The target is a thiamin biosynthesis protein from Campylobacter, or possibly one domain of it, and the binder is an antibody Fv.

Target sequence: MINISVNSNIVSVKENTNLRYWLEQNGYKMDFIAVEIGGEIVKKQDWDSFLLRDGLSIEIVEFVGGG

Starting Fv: VH: QVQLQESGPGLVKPSETLSLTCTVSGGSSSKSISSWGWIRQPPGKGLEWIGSIYLYVLIFYNPSLKSRVTISVDTSKNQFSLKMNSMTAADTAVYYCARVRFQKSPTTKGSKHYYFDYWGQGTLVTVSS VL: QSALTQPPSVSGAPGQRVAISCTGSSAKVRIGYGVHWYQQLPRTAPKLLIYGNTNQASGVPDRFSGSQSGTSASLVITGLQPEDEADYFCQSIITETPVLVFGTGTKVTVL

Structure prediction before any mutation:
């Protein structure tokens, strides 16, 4: 298990969890979010290959209507 | 200072496609994560939002125009574009491009403030036979 | 149709106070998501004045202020100057969607 920060909340996740999988399991509406990690946008096309690591700071920007 | 400049034809025939480009210059990080919009204003009338691209990945359109509008970005040229199909006389307007700012929520709430802090000078597009 | 209603015109003498209202027209339109204000001088592009109900944009004189109460927002110009003669637009979003809407616009005339 690793700890990540999602919108300033600490979340425990399984090591090497895929970003797209985690977003789906947490009920995010994929067409209404943007994901920023470490100050950089992670494009939707890269979510499948992005592995979550301990200590990441993730900002999920939800646009109105996806909330 | 960020500067925006619209370019494209000033005259479009009815039923044809309008194609406009906004060129972005200035600013300290020309390839930084930014968001852009298109707004139009018929002569003597109010402002109408056409659509926006947020963080170069999410695009939203005015529902009344969505069926005939496409917004795209070319980050290698610092440009974003508007295409609008099936033009009519009612589409005669000044077309503006603008930078969109929004406030990200530090919590789980989504962004709720969307505003335009820098605007291009506008380009008049007349639809006439 | 526009979702945000403004008076078509307001006027005042130099030095006076004018206020411009911005009101949602239905339950689908809420201005509680933040209202932004733009000044459009004749034959120019709009310029941001106020964002997030109350925050002045850079370089905007202190005589311009914004407020929000309930389903209504207001732009106030105190110490009205001849150069304030322009069109003013509010802007917000439609509830539950990232659809942006502008107000109907208000012409300010300096007498």
């Amino acid at each position: 298990m690793i700890n990540i920060s999602v919108n300033s909340n600490i979340v425990s996740v399984k090591e090497n969890t895929n970003l797209r999988y985690w977003l789906e399991q947490n009920g995010y509406k994929m067409d209404f979010i943007a994901v920023e990690i470490g100050g950089e946008i992670v494009k939707k096309q890269d979510w499948d290959s992005f592995l979550l690591r301990d200590g990441l700071s993730i900002e999920i920007v939800e646009f109105v209507g996806g909330g | 200072q960020v500067q925006l400049q619209e370019s494209g034809p000033g005259l479009v025939k009815p039923s044809e496609t309008l194609s406009l480009t906004c060129t972005v210059s200035g600013g300290s990080s020309s390839k930084s994560i930014s968001s852009w919009g298109w707004i139009r204003q018929p002569p003597g009338k109010g402002l109408e939002w056409i659509g926006s691209i947020y963080l170069y990945v999410l695009i939203f359109y005015n529902p009344s125009l969505k069926s005939r509008v496409t917004i795209s970005v070319d980050t290698s040229k610092n440009q974003f574009s508007l295409k609008m199909n099936s033009m009519t006389a009612a589409d005669t307007a000044v077309y503006y491009c603008a930078r969109v700012r929004f406030q990200k929520s530090p919590t789980t709430k989504g962004s709720k403030h969307y505003y335009f802090d820098y605007w291009g000078q506008g380009t008049l597009v007349t639809v006439s036979s | 149709q526009s979702a945000l209603t403004q008076p078509p015109s307001v006027s005042g003498a130099p030095g006076q106070r004018v206020a411009i209202s911005c009101t949602g027209s239905s339950a689908k339109v809420r201005i509680g998501y933040g209202v932004h204000w733009y000044q459009q001088l004749p034959r120019t592009a709009p310029k941001l004045l106020i964002y997030g109900n109350t925050n002045q944009a850079s370089g905007v004189p202190d005589r311009f202020s914004g407020s929000q109460s309930g389903t209504s927002a207001s732009l106030v110009i105190t110490g009205l100057q001849p150069e304030d003669e322009a069109d003013y637009f509010c802007q917000s979003i439609i509830t539950e969607t990232p659809v942006l809407v502008f107000g109907t616009g208000t012409k300010v005339t300096v007498l």

The site spans strand residues Ile33, Ala34 and Glu59 to Glu62, loop residues including Asn7, Phe32, Ile41 and Lys43, and the tail from Phe63 to Gly67. Target residues carry no prefix, while H: and L: mark the heavy and light chains, each numbered sequentially. All structures and binding effects here are inferred by computation, not observed.

## Design 1: heavy-chain loops

With H:Tyr54→Asp, H:Lys104→Thr and H:Ser111→Ala, the Fv is predicted to bind worse than the start, which remains the working design. Neither can be placed reliably on the target, so contacts offer no explanation.

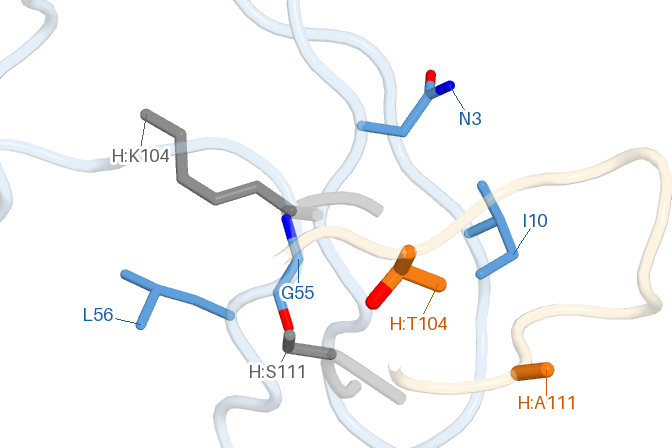
H:Lys104→Thr and H:Ser111→Ala near Asn3, Ile10, Gly55 and Leu56, with the old binder laid onto the new pose (old side chains gray, new orange, target blue). Dashes in these pictures mark polar contacts in a single prediction; only those that persist from model to model count as bonds in the text.

## Design 2: CDR-H2 and CDR-L3

Pairing H:Leu58→Phe with L:Ile93→Leu is expected to hurt. Both positions stay hydrophobic while changing shape, but the binding geometry is still too uncertain to say which matters.

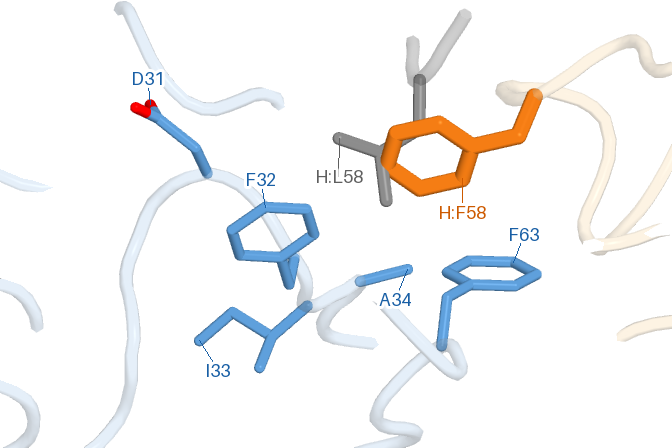
H:Leu58→Phe beside Phe32, Ile33, Ala34 and Phe63.

## Design 3: H:Leu55

H:Leu55→Ile underperforms in silico. Moving the branch closer to the backbone may suit this CDR-H2 position poorly, though no dependable model of the complex supports that reading.

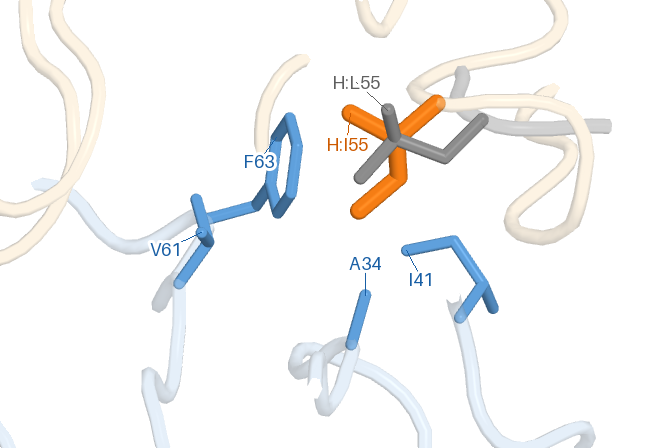
H:Leu55→Ile with Ala34, Ile41, Val61 and Phe63.

## Design 4: H:Thr107

H:Thr107→Glu is predicted to be neutral and is not kept. The added negative charge in CDR-H3 leaves the placement of the Fv unresolved.

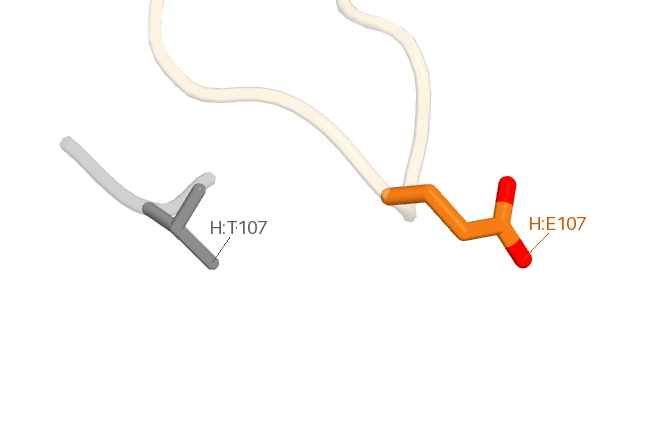
H:Thr107→Glu, with the old binder laid onto the new pose and no target residue close enough to draw.

## Design 5: H:Lys112

H:Lys112→Glu is predicted to be beneficial and enters the working design. A credible pose now emerges, with CDR-H2 against the hydrophobic patch of Phe32, Ile41 and Phe63. H:Glu112 itself makes no lasting target contact, so the charge reversal may act indirectly, perhaps through the conformation of CDR-H3.

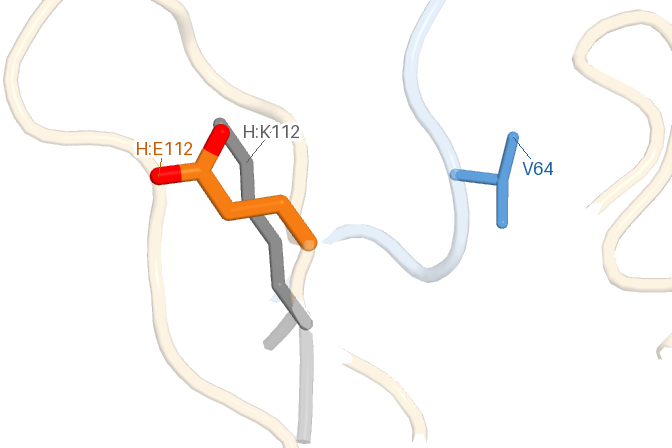
H:Lys112→Glu near Val64.

## Design 6: H:Leu55 and H:Leu58

Together, H:Leu55→Tyr and H:Leu58→Phe are predicted to be harmful. In the working design, H:Leu55 rests on Ile41 and Phe63, and H:Leu58 on Phe32, Ile33 and Phe63. With aromatics at both positions the pose becomes uncertain, suggesting that the patch lacks room for one or both rings.

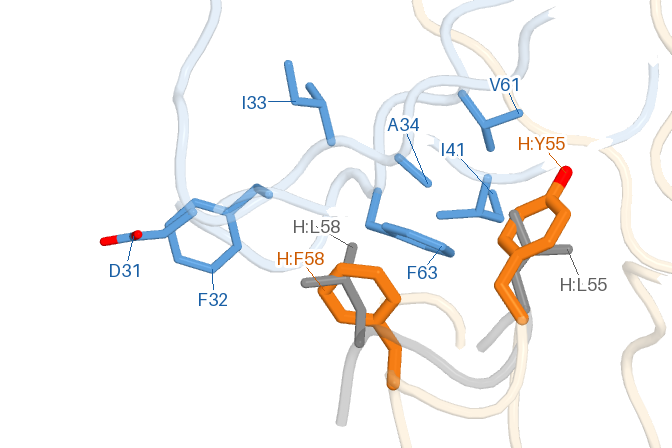
H:Leu55→Tyr and H:Leu58→Phe among Phe32, Ile33, Ile41 and Phe63.

## Design 7: three loops

The design carrying H:Ser32→Ile, H:Leu58→Ser and L:Pro98→Asp is predicted to bind far worse. H:Ser32 only grazes Glu36, but H:Leu58 and L:Pro98 both cover Phe32, and the proline also reaches Val64. Putting polar groups against this nonpolar surface plausibly explains why no reliable pose survives, although the three effects cannot be separated.

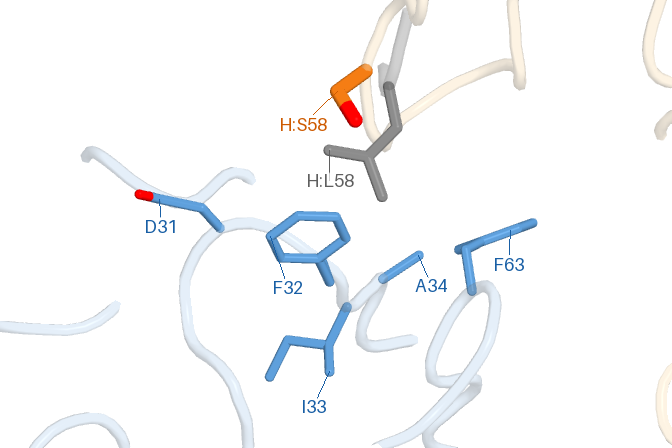
H:Leu58→Ser near Phe32, Ile33 and Phe63, with the variant laid onto the earlier design's pose.

## Design 8: H:Ser111

On its own, H:Ser111→Ala is expected to help, and it is carried forward. The serine's hydrogen bonds to the backbone of Glu62 and Val64 give way to packing against Phe63, while the main-chain hydrogen bond with Glu62 persists. A methyl group seems to suit the neighboring ring better than a hydroxyl does. L:Tyr33 and L:Ile93 also settle onto Gly66 and Gly65, respectively. The same replacement appears in design 1, but with two others and before H:Glu112.

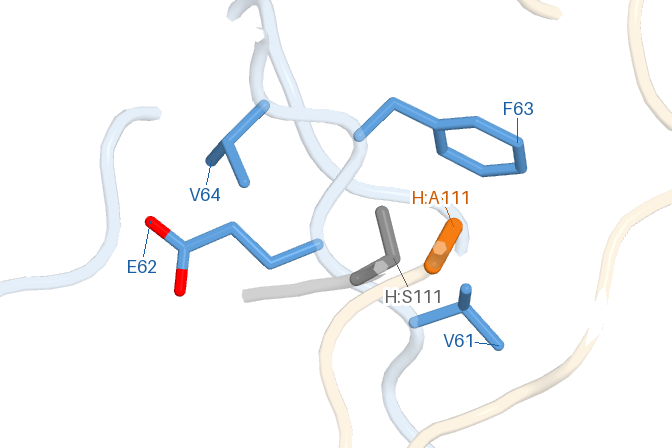
H:Ser111→Ala alongside Val61, Glu62, Phe63 and Val64.

## Design 9: CDR-H2, CDR-L1 and CDR-L3

Combining H:Tyr54→Phe, L:Val29→Leu and L:Ile94→Ala is predicted to be harmless but brings no gain, so the working design stands. Either ring at H:54 lies against Phe63, and L:29 has no regular target partner in either form. L:Ala94 forms a main-chain hydrogen bond with Gly66 where the isoleucine merely brushes Gly65, without a net benefit.

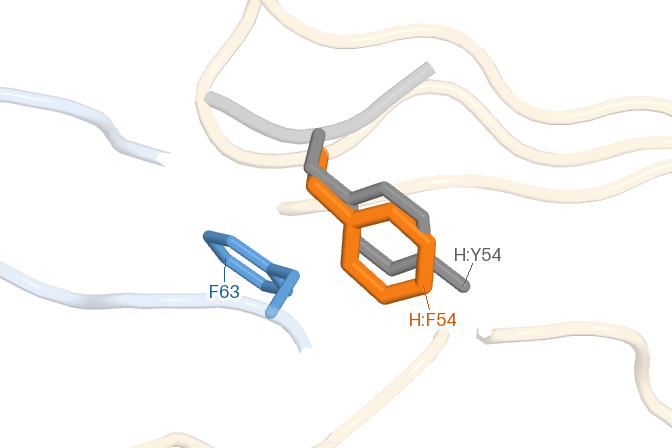
H:Tyr54→Phe against Phe63.

## Design 10: H:Tyr114, L:Tyr33 and L:Pro98

H:Tyr114→Trp, L:Tyr33→Leu and L:Pro98→Phe are jointly predicted to be strongly deleterious, and the model no longer places the Fv with confidence. All three disturb existing contacts. H:Tyr114 sits against Phe63 and hydrogen-bonds to the Val64 backbone, L:Tyr33 covers Gly66, and L:Pro98 meets Phe32. The bulkier residues may crowd the site, or leucine may be a poor substitute for a flat ring over glycine.

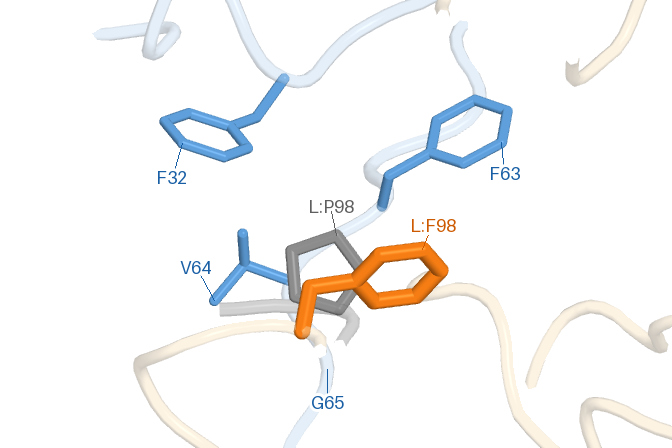
L:Pro98→Phe with Phe32, Phe63, Val64 and Gly65.

## Design 11: CDR-H3 and CDR-L3

With H:Gly110→Arg, H:Ala111→Tyr and L:Ile94→Tyr, the Fv outperforms the working design in silico and takes its place. The pose shifts, and H:Tyr111 lies on Val61, giving up the alanine's Glu62 hydrogen bond and Phe63 contact. H:Leu55 and H:Phe102 also reach Val61, and H:Tyr56 meets Ile41, while H:Lys104 loses its hydrogen bond to Asn7. H:Arg110 only skims Val64 and L:Tyr94 has no persistent contact. Better coverage of Val61 may explain the gain, but no single replacement can be credited.

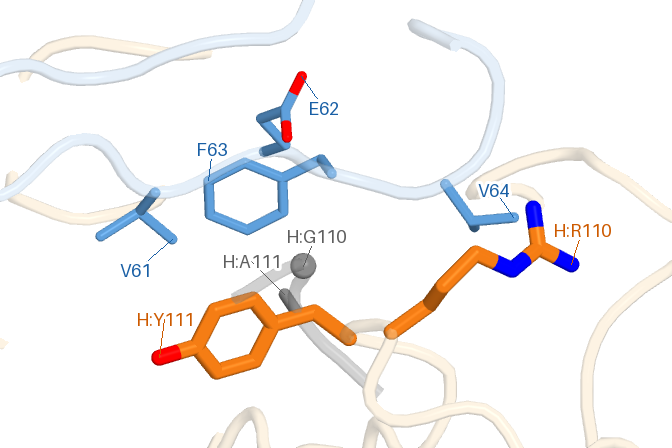
H:Ala111→Tyr and H:Gly110→Arg along Val61, Glu62, Phe63 and Val64.

## Design 12: H:Val57 and L:Thr97

H:Val57→Ile with L:Thr97→Glu is expected to hurt. The isoleucine keeps the valine's contact with Ile41 but loses Lys43, and the glutamate finds only glancing contact with Val64 and Gly65, neither of which offers a countercharge. Packing of H:Leu55 on Val61, H:Tyr56 on Ile41 and L:Pro98 on Val64 also disappears, which may outweigh a new contact between L:Ile93 and Val64.

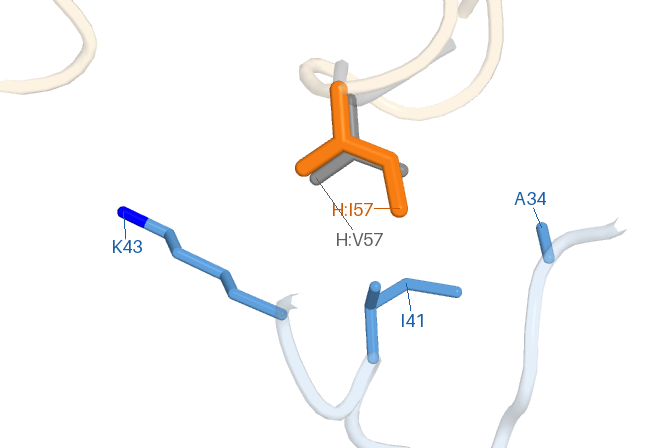
H:Val57→Ile near Ala34, Ile41 and Lys43.

## Design 13: light-chain loops

The pair L:Gly34→Asp and L:Glu96→Ser underperforms in silico. Little changes locally, since L:34 never engages the target consistently and L:96 just brushes Val64 and Gly65. Farther away, H:Phe102 leaves Val61 and H:Tyr114 loses its hydrogen bond to Val64. H:Arg110 gains a salt bridge with Glu62 and H:Tyr111 engages Glu62 and Phe63, but these apparently do not compensate.

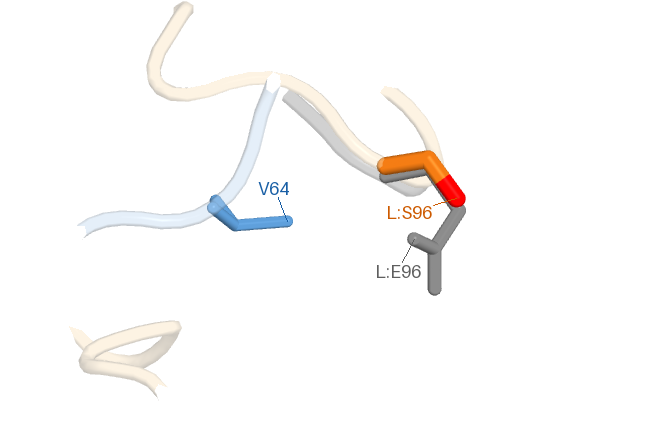
L:Glu96→Ser near Val64.

## Design 14: H:Lys109 and H:Tyr111

After H:Lys109→Gly and H:Tyr111→Ala, the Fv is predicted to bind better and becomes the working design. The lysine has no stable partner, whereas in the shifted pose H:Gly109 and H:Ala111 both form main-chain hydrogen bonds with Glu62. H:Ala111 and H:Leu55 return to Phe63, and H:Lys104 regains Asn7 and adds a salt bridge with Glu59, at the cost of some packing on Val61, Ile41 and Val64.

Small residues may let CDR-H3 lie closer along the target strand. Tyrosine at H:111 also belongs to an improvement in design 11, so the best choice there may depend on its neighbors.

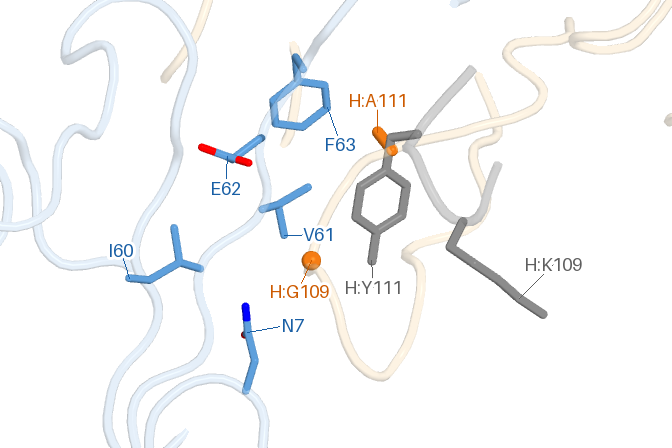
H:Tyr111→Ala and H:Lys109→Gly with Asn7, Val61, Glu62 and Phe63.

## Design 15: H:Tyr54

Alone, H:Tyr54→Phe is predicted to be neutral, and the tyrosine stays. The ring still lies against Phe63, though H:Arg110 slips off Val64. As in design 9, the hydroxyl appears dispensable.

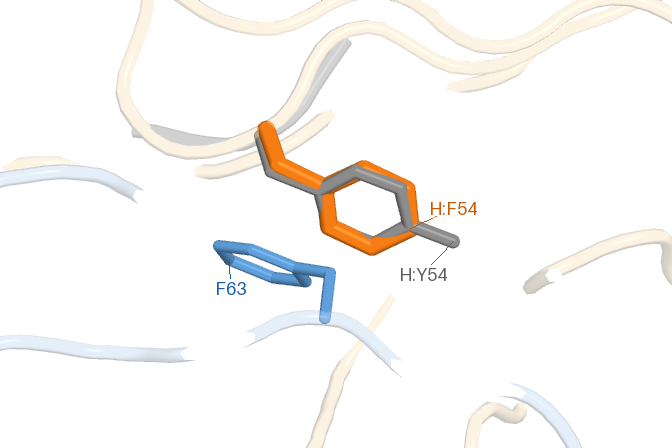
H:Tyr54→Phe beside Phe63.

## Design 16: H:Tyr56 and H:Pro106

H:Tyr56→Gln together with H:Pro106→Glu is predicted to be helpful, and both are kept. Neither residue at H:56 holds a target contact in this pose, and the proline's faint touch on Asn7 disappears. The contacts do not explain the gain, though polar side chains may simply suit these positions outside the interface.

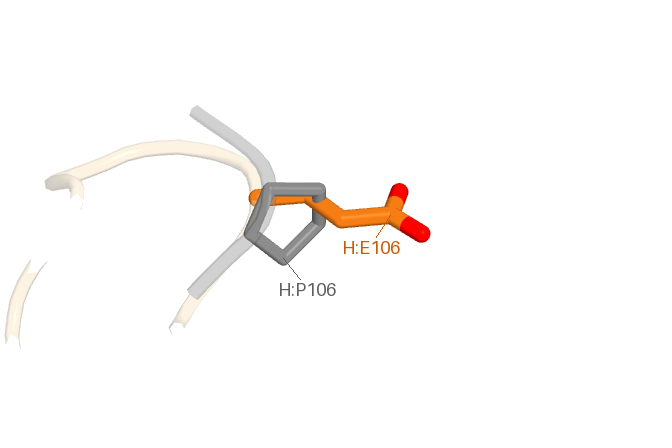
H:Pro106→Glu, with no target residue close enough to draw.

## The resulting Fv and its site

Design 16 is the best overall and is predicted to bind far better than the start, with moderate confidence in its modelled interface. It carries H:Tyr56→Gln, H:Pro106→Glu, H:Lys109→Gly, H:Gly110→Arg, H:Ser111→Ala, H:Lys112→Glu and L:Ile94→Tyr.

Final Fv: VH: QVQLQESGPGLVKPSETLSLTCTVSGGSSSKSISSWGWIRQPPGKGLEWIGSIYLQVLIFYNPSLKSRVTISVDTSKNQFSLKMNSMTAADTAVYYCARVRFQKSETTGRAEHYYFDYWGQGTLVTVSS VL: QSALTQPPSVSGAPGQRVAISCTGSSAKVRIGYGVHWYQQLPRTAPKLLIYGNTNQASGVPDRFSGSQSGTSASLVITGLQPEDEADYFCQSIYTETPVLVFGTGTKVTVL

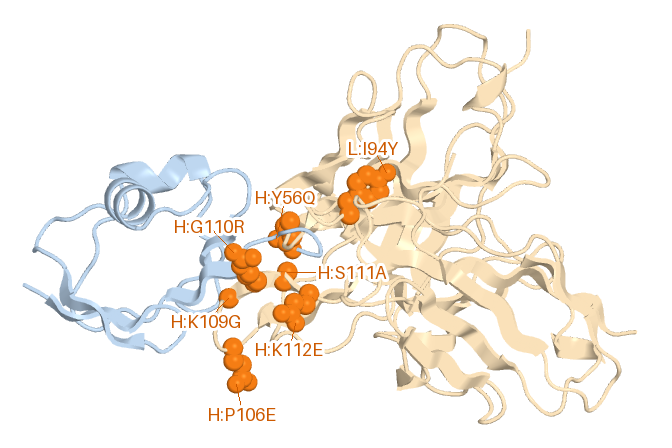
The whole final complex, with the target pale blue, the binder pale orange and side chains that differ from the start as orange spheres.

The predictions favor a hydrophobic cradle around Phe63, extending to Phe32 and Ile41. It uses leucines at H:55 and H:58, valine at H:57, proline at L:98, and aromatic rings at H:54, H:60, H:102 and H:114. Tyrosine and phenylalanine serve equally at H:54, while the tyrosine at H:114 also hydrogen-bonds to Val64.

Along the strand, the favored arrangement pairs glycine at H:109 and alanine at H:111 with the Glu62 backbone, and H:Lys104 with Asn7 and Glu59. The glycine tail is held by packing from L:Tyr33 and L:Ile93 and by main-chain hydrogen bonds from L:Tyr94 and L:Thr95. Glutamate is preferred to lysine at H:112 despite making no steady contact.

The computed results argue against reshaping H:Leu55 and against putting either bulkier or polar residues at H:58 and L:98, although most of that evidence comes from combined replacements. They favor keeping this close-fitting core intact over adding a salt bridge or hydrogen bond at its expense.